# Designing a nanobody against an Enterobacterales adhesin

Target, an adhesin from Enterobacterales: MLAGIILPGKKVPNVSTGIISESVAFSTKQLDKKFKHAADFDVTTTRKNGDTIAEYQTAIKSHLDNKTTYEHGTYLLVPESKVFFNPQTNNVVVVDKSGNFVSGWKLDPQTKQYENFINNGTLR

Starting nanobody, numbered sequentially like the target: QVQLVESGGGSVQAGGSLRLSCAASGSTSNNFVFGWFRQAPGKEREGVAALFSGVGFKYYANSVKGRFTVSLDNAKNTVYLQMNSLKPEDTALYYCAAYYPKGLYLFNPEAYDYWGQGTQVTVSA

All structures and outcomes here come from computation, with no experimental measurement.

## 1. F52T + Y105R

Does F52T + Y105R favour binding or disfavour it? It is predicted to disfavour it strongly. In the starting binder, Phe52 rests on target Tyr70, while Tyr105 lies against target His72 and Asn120 and shares a backbone hydrogen bond with target Ile118. The candidate cannot be placed reliably. Losing either ring could be responsible.

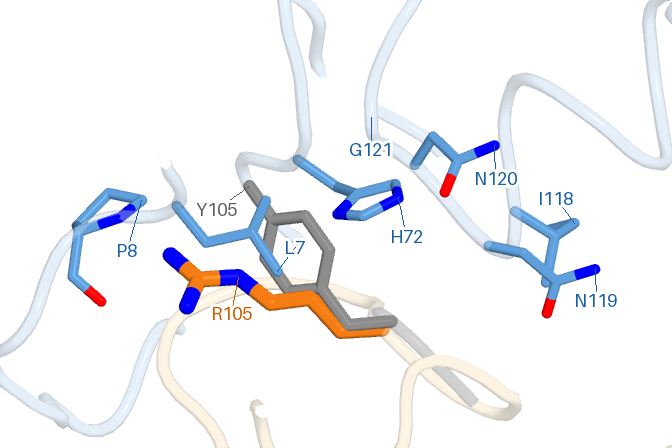
Y105R overlaid on the earlier pose near target His72 and Asn120, with the old side chain gray, the new orange and target residues blue. In every panel, a dashed line is a polar contact in that particular model; the discussion ignores those that don't recur across predictions.

## 2. S53Q

Is the S53Q candidate likely to gain or lose affinity? Likely neither; predicted affinity holds, and the start remains the running best. Neither serine nor glutamine steadily touches the target from this CDR2 position, though binder Tyr59 loses contact with target Tyr114.

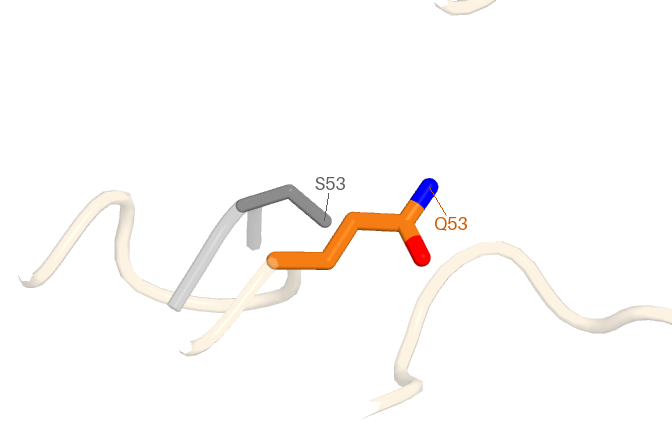
S53Q, with no target residue near enough to draw.

## 3. K58T + K102R + F107L

Would swapping in K58T + K102R + F107L be an upgrade for binding? Yes, a predicted upgrade, and all three replacements carry forward. The binder shifts, and in CDR3, Arg102 meets target Lys10 where lysine met target Lys11. Leu107 loses phenylalanine's packing against target Asn119 but keeps the backbone hydrogen bond, and binder Asn108 gains a bond to that residue's backbone. Binder position 58 has no steady contact. The added bond may help, but no replacement can be credited alone.

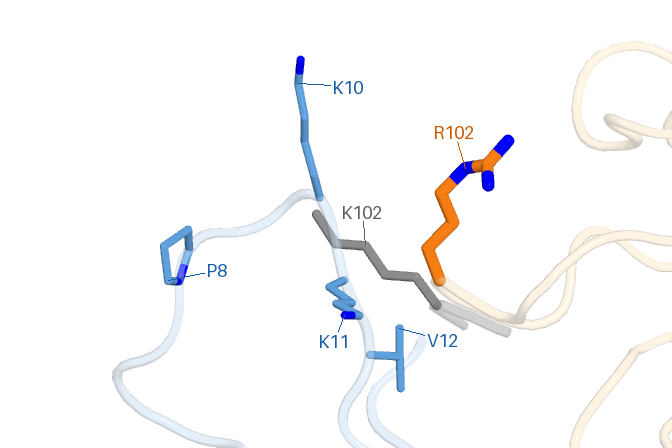
K102R beside target Lys10 and Lys11.

## 4. Y59F

How does Y59F alter the way the binder recognises the target? Modelled recognition is about the same, and Tyr59 stays. Phenylalanine still lies against Tyr114 and Ile118 on a target helix and adds neighbouring Glu115, while binder Arg102 leaves target Lys10. The hydroxyl appears dispensable.

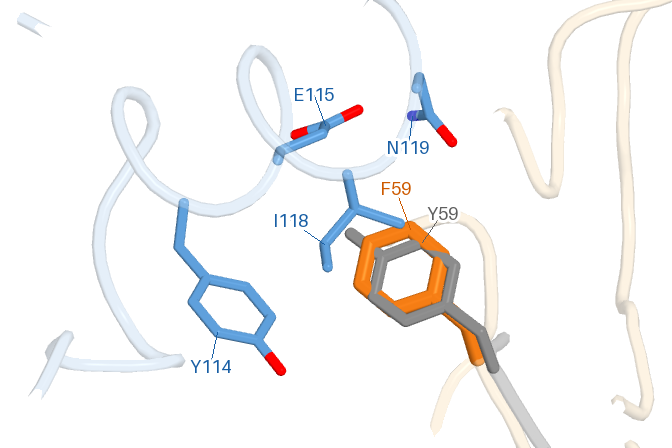
Y59F with target Tyr114, Glu115 and Ile118.

## 5. F52I

How should F52I rank against the running best? Roughly level in predicted binding, so it is not kept. Isoleucine preserves the contact with target Tyr70, suggesting that a nonaromatic hydrophobic side chain suffices. Binder Asn31 gains a hydrogen bond to that tyrosine and Leu104 packs against it, while Arg102 loses target Lys10.

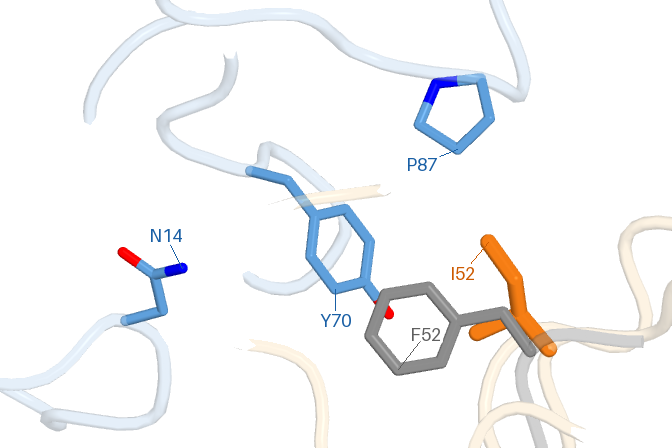
F52I near target Asn14, Tyr70 and Pro87.

## 6. T28I + P101A + E110K

Does T28I + P101A + E110K favour binding or disfavour it? Neither, the prediction suggests, and the running best stands. Binder Ala101 makes a backbone hydrogen bond to target Asn14, which proline only grazed, but Arg102 loses target Lys10 as the pose moves. Binder positions 28 and 110 have no lasting contact before or after.

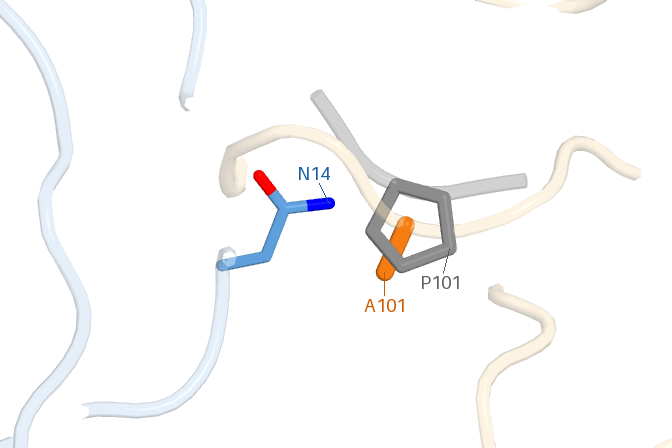
P101A beside target Asn14.

## 7. V55I

Is V55I likely to gain or lose affinity? It is predicted to gain a great deal and becomes the running best. Like valine, this CDR2 isoleucine touches target Thr68 and Tyr70, but it also reaches target Pro87. The binder resettles: its backbone at 55 and 56 hydrogen-bonds to target Gln88, and Phe57 gains target Phe85 and Ile118, though Arg102 leaves target Lys10. One extra carbon seems to fill a gap and seat the whole loop better.

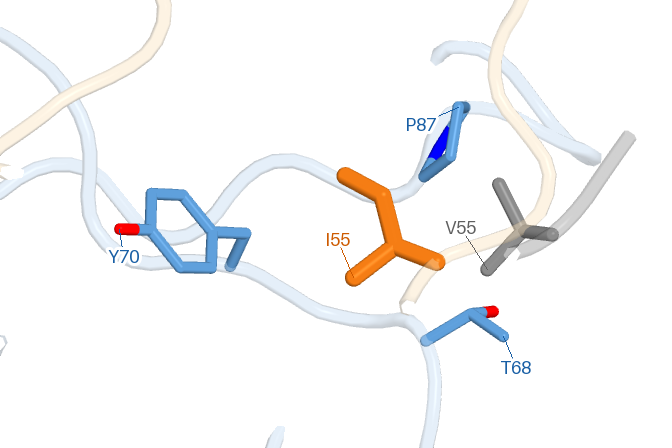
V55I among target Thr68, Tyr70 and Pro87.

## 8. Y59W + R102I

Suppose Y59W + R102I goes in: is that an upgrade? No, a large predicted downgrade. Binder Trp59 trades target Ile118 for Glu115, and Ile102 settles against target Lys11, which arginine only brushed. Both hydrogen bonds to target Gln88 disappear, as does binder Phe57's contact with target Phe85. The bulkier tryptophan may displace CDR2, although its effect is not isolated.

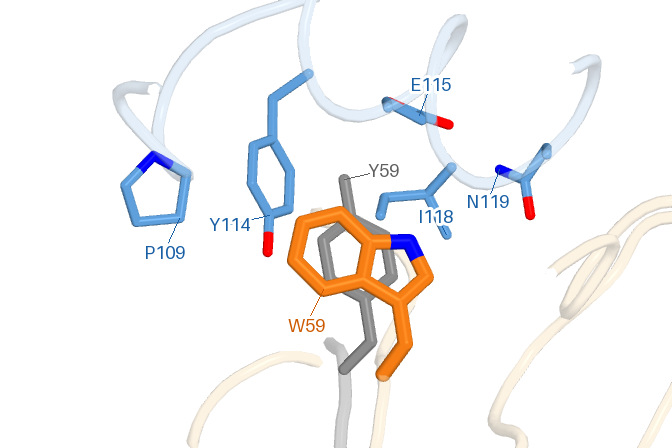
Y59W with target Tyr114, Glu115 and Ile118.

## 9. Y100F + Y105L

How does Y100F + Y105L alter recognition? Predicted recognition worsens sharply. The contacts do not explain this: binder position 100 has no steady partner either way, and Leu105 retains target His72, Asn120 and the backbone bond to Ile118. A flat ring may fit there better than leucine, but Y100F could also contribute.

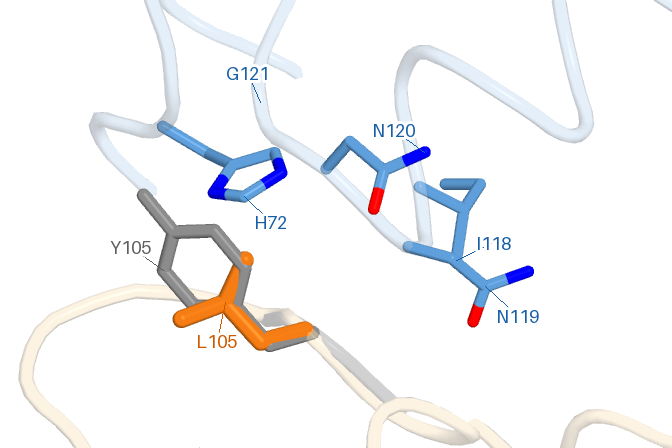
Y105L with target His72, Ile118 and Asn120.

## 10. F57H + L104I + Y105I

Where does F57H + L104I + Y105I rank against the running best? Far below it in predicted binding. Beforehand, binder Phe57 covers target Phe85, Pro87 and Ile118; Leu104 covers target Tyr70, His72 and Phe85; and Tyr105 covers target His72 and Asn120. Afterwards, no dependable pose emerges. A more polar ring and two side chains branching close to the backbone may fit this largely hydrophobic surface poorly.

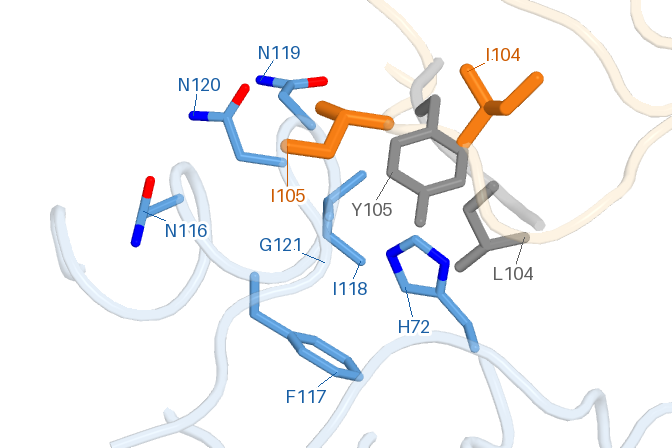
L104I + Y105I overlaid on the earlier pose near target His72, Ile118 and Asn120.

## 11. F57L + Y100I

Does F57L + Y100I favour binding or disfavour it? It disfavours it in the model. Binder Leu57 keeps target Pro87 but loses Phe85 and Ile118. The hydrogen bonds from binder Gly56 to target Gln88 and from binder Asn108 to target Asn119 also go. Since binder position 100 still lacks a steady contact, losing the broad ring at 57 is the likelier cause.

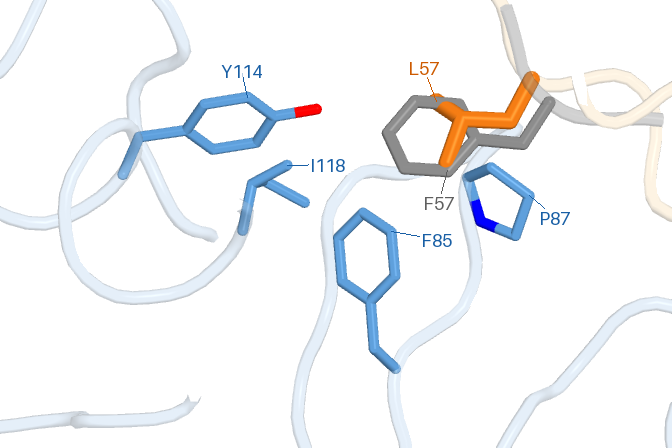
F57L near target Phe85, Pro87 and Ile118.

## 12. Y59V

Is Y59V likely to gain or lose affinity? It is expected to lose a great deal. Valine misses target Tyr114 and scarcely reaches Ile118, which binder Leu106 also leaves. New contacts with target Lys10 and Asn119 do not compensate. Given that phenylalanine is tolerated, this position seems to need a ring's reach to meet the helix.

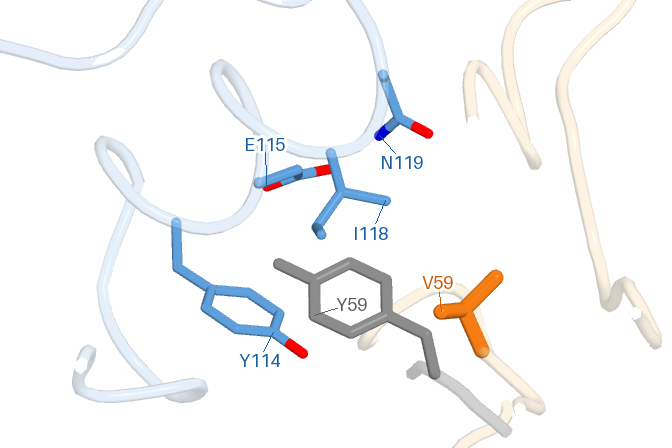
Y59V with target Tyr114 and Ile118.

## 13. I55A + Y59F

Would swapping in I55A + Y59F upgrade binding? No, the model shows a steep downgrade. Binder Ala55 retains only target Tyr70, both bonds to target Gln88 vanish, and binder Leu104 slips off Tyr70. Phe59 still covers the target helix. Because Y59F alone was neutral in an earlier design, the shortened side chain at 55 is probably responsible.

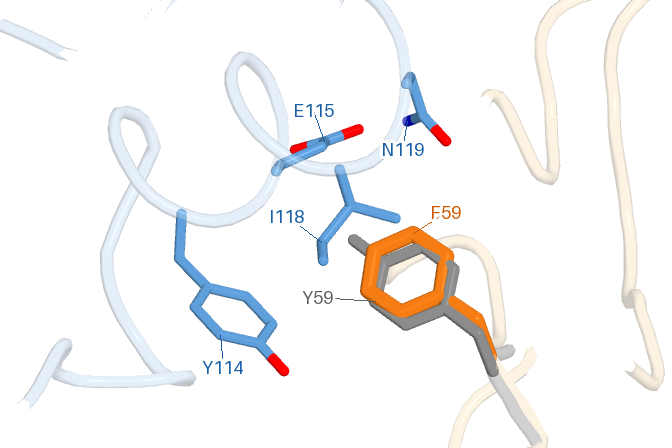
Y59F beside target Tyr114, Glu115 and Ile118.

## 14. Y59Q + L104F + Y105H

How does Y59Q + L104F + Y105H change recognition? Computed recognition becomes much worse, and no binding arrangement is convincing. More polar residues replace the binder tyrosines that face target Tyr114 and His72, while a larger ring replaces the leucine lodged among target Tyr70, His72 and Phe85. Lost packing and crowding are both plausible causes.

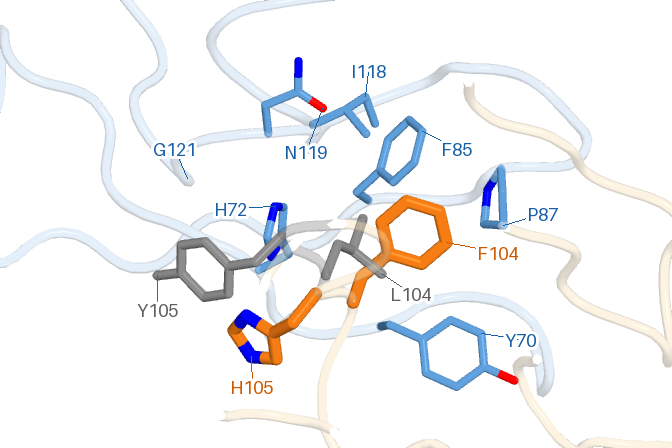
L104F + Y105H with target Tyr70, His72 and Phe85.

## 15. G56D + P101A

How should G56D + P101A rank against the running best? Above it in predicted binding, so both replacements carry forward. The contacts offer no explanation: binder Asp56 keeps glycine's backbone bond to target Gln88, and Ala101, like proline, only skims target Tyr70. P101A also appears in the neutral candidate 6, which hints at G56D without isolating it.

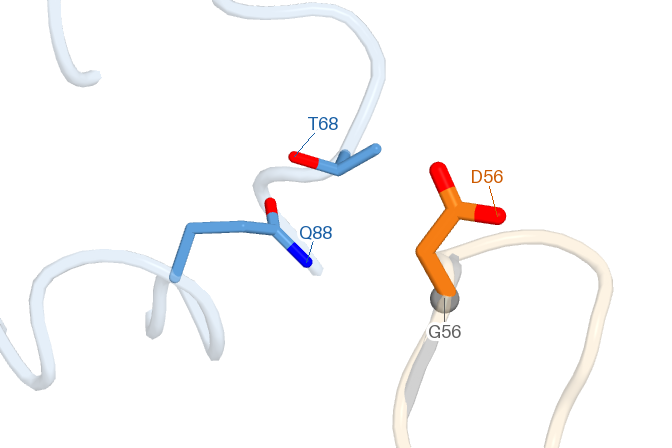
G56D near target Thr68 and Gln88.

## 16. T28I + G54P + Y100E

Does T28I + G54P + Y100E favour binding or disfavour it? It is predicted to disfavour it. Binder positions 28 and 100 remain without steady partners, and Pro54 newly grazes target Tyr70. CDR2 loses both bonds to target Gln88 and its contact with target Phe85. Rigid proline in place of flexible glycine may distort the loop, though the other replacements cannot be excluded.

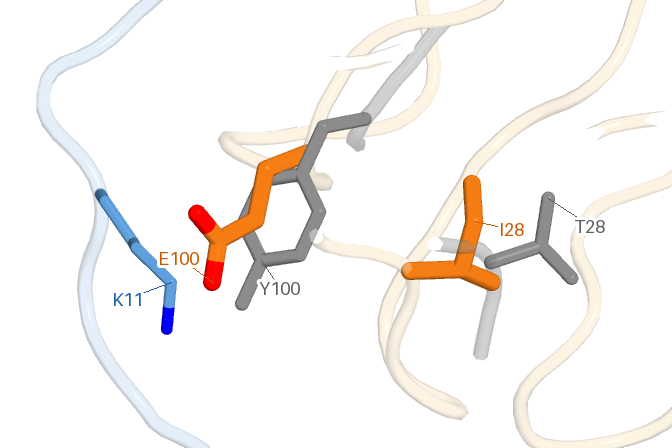
Y100E + T28I, with target Lys11 drawn.

## What this target wants

The overall best is candidate 15, carrying V55I + G56D + K58T + P101A + K102R + F107L. It is predicted to bind far better than the start, with a confidently modelled interface.

Final sequence: QVQLVESGGGSVQAGGSLRLSCAASGSTSNNFVFGWFRQAPGKEREGVAALFSGIDFTYYANSVKGRFTVSLDNAKNTVYLQMNSLKPEDTALYYCAAYYARGLYLLNPEAYDYWGQGTQVTVSA

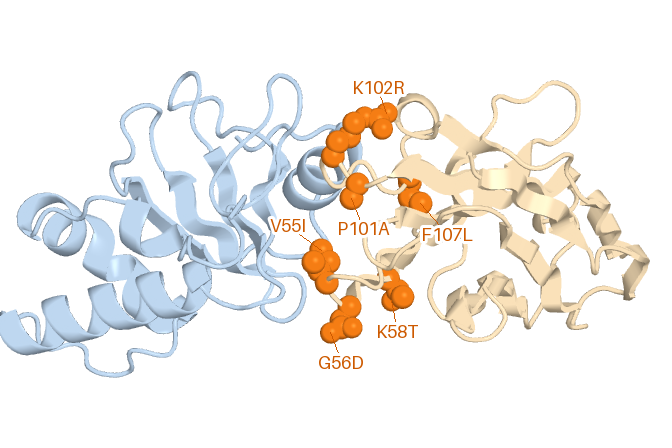
The final complex, with the target pale blue, the binder pale orange and side chains that differ from the start as orange spheres.

In CDR2, the predictions favour a hydrophobic residue at 52 against target Tyr70, and isoleucine at 55 spanning target Thr68, Tyr70 and Pro87. The binder backbone at 55 and 56 bonds to target Gln88, with aspartate at 56 favoured alongside Ala101. Rings suit the next contacts: phenylalanine at 57 over target Phe85, Pro87 and Ile118, and tyrosine or phenylalanine at 59 against the target helix.

In CDR3, they favour keeping Leu104 and Tyr105 around target His72, Leu106 on target Ile118, and hydrogen bonds from positions 107 and 108 to target Asn119.

The predictions argue against small side chains at binder positions 55 and 59. On evidence from combined replacements only, they also discourage proline at 54, tryptophan at 59, and replacing Phe57, Leu104 or Tyr105.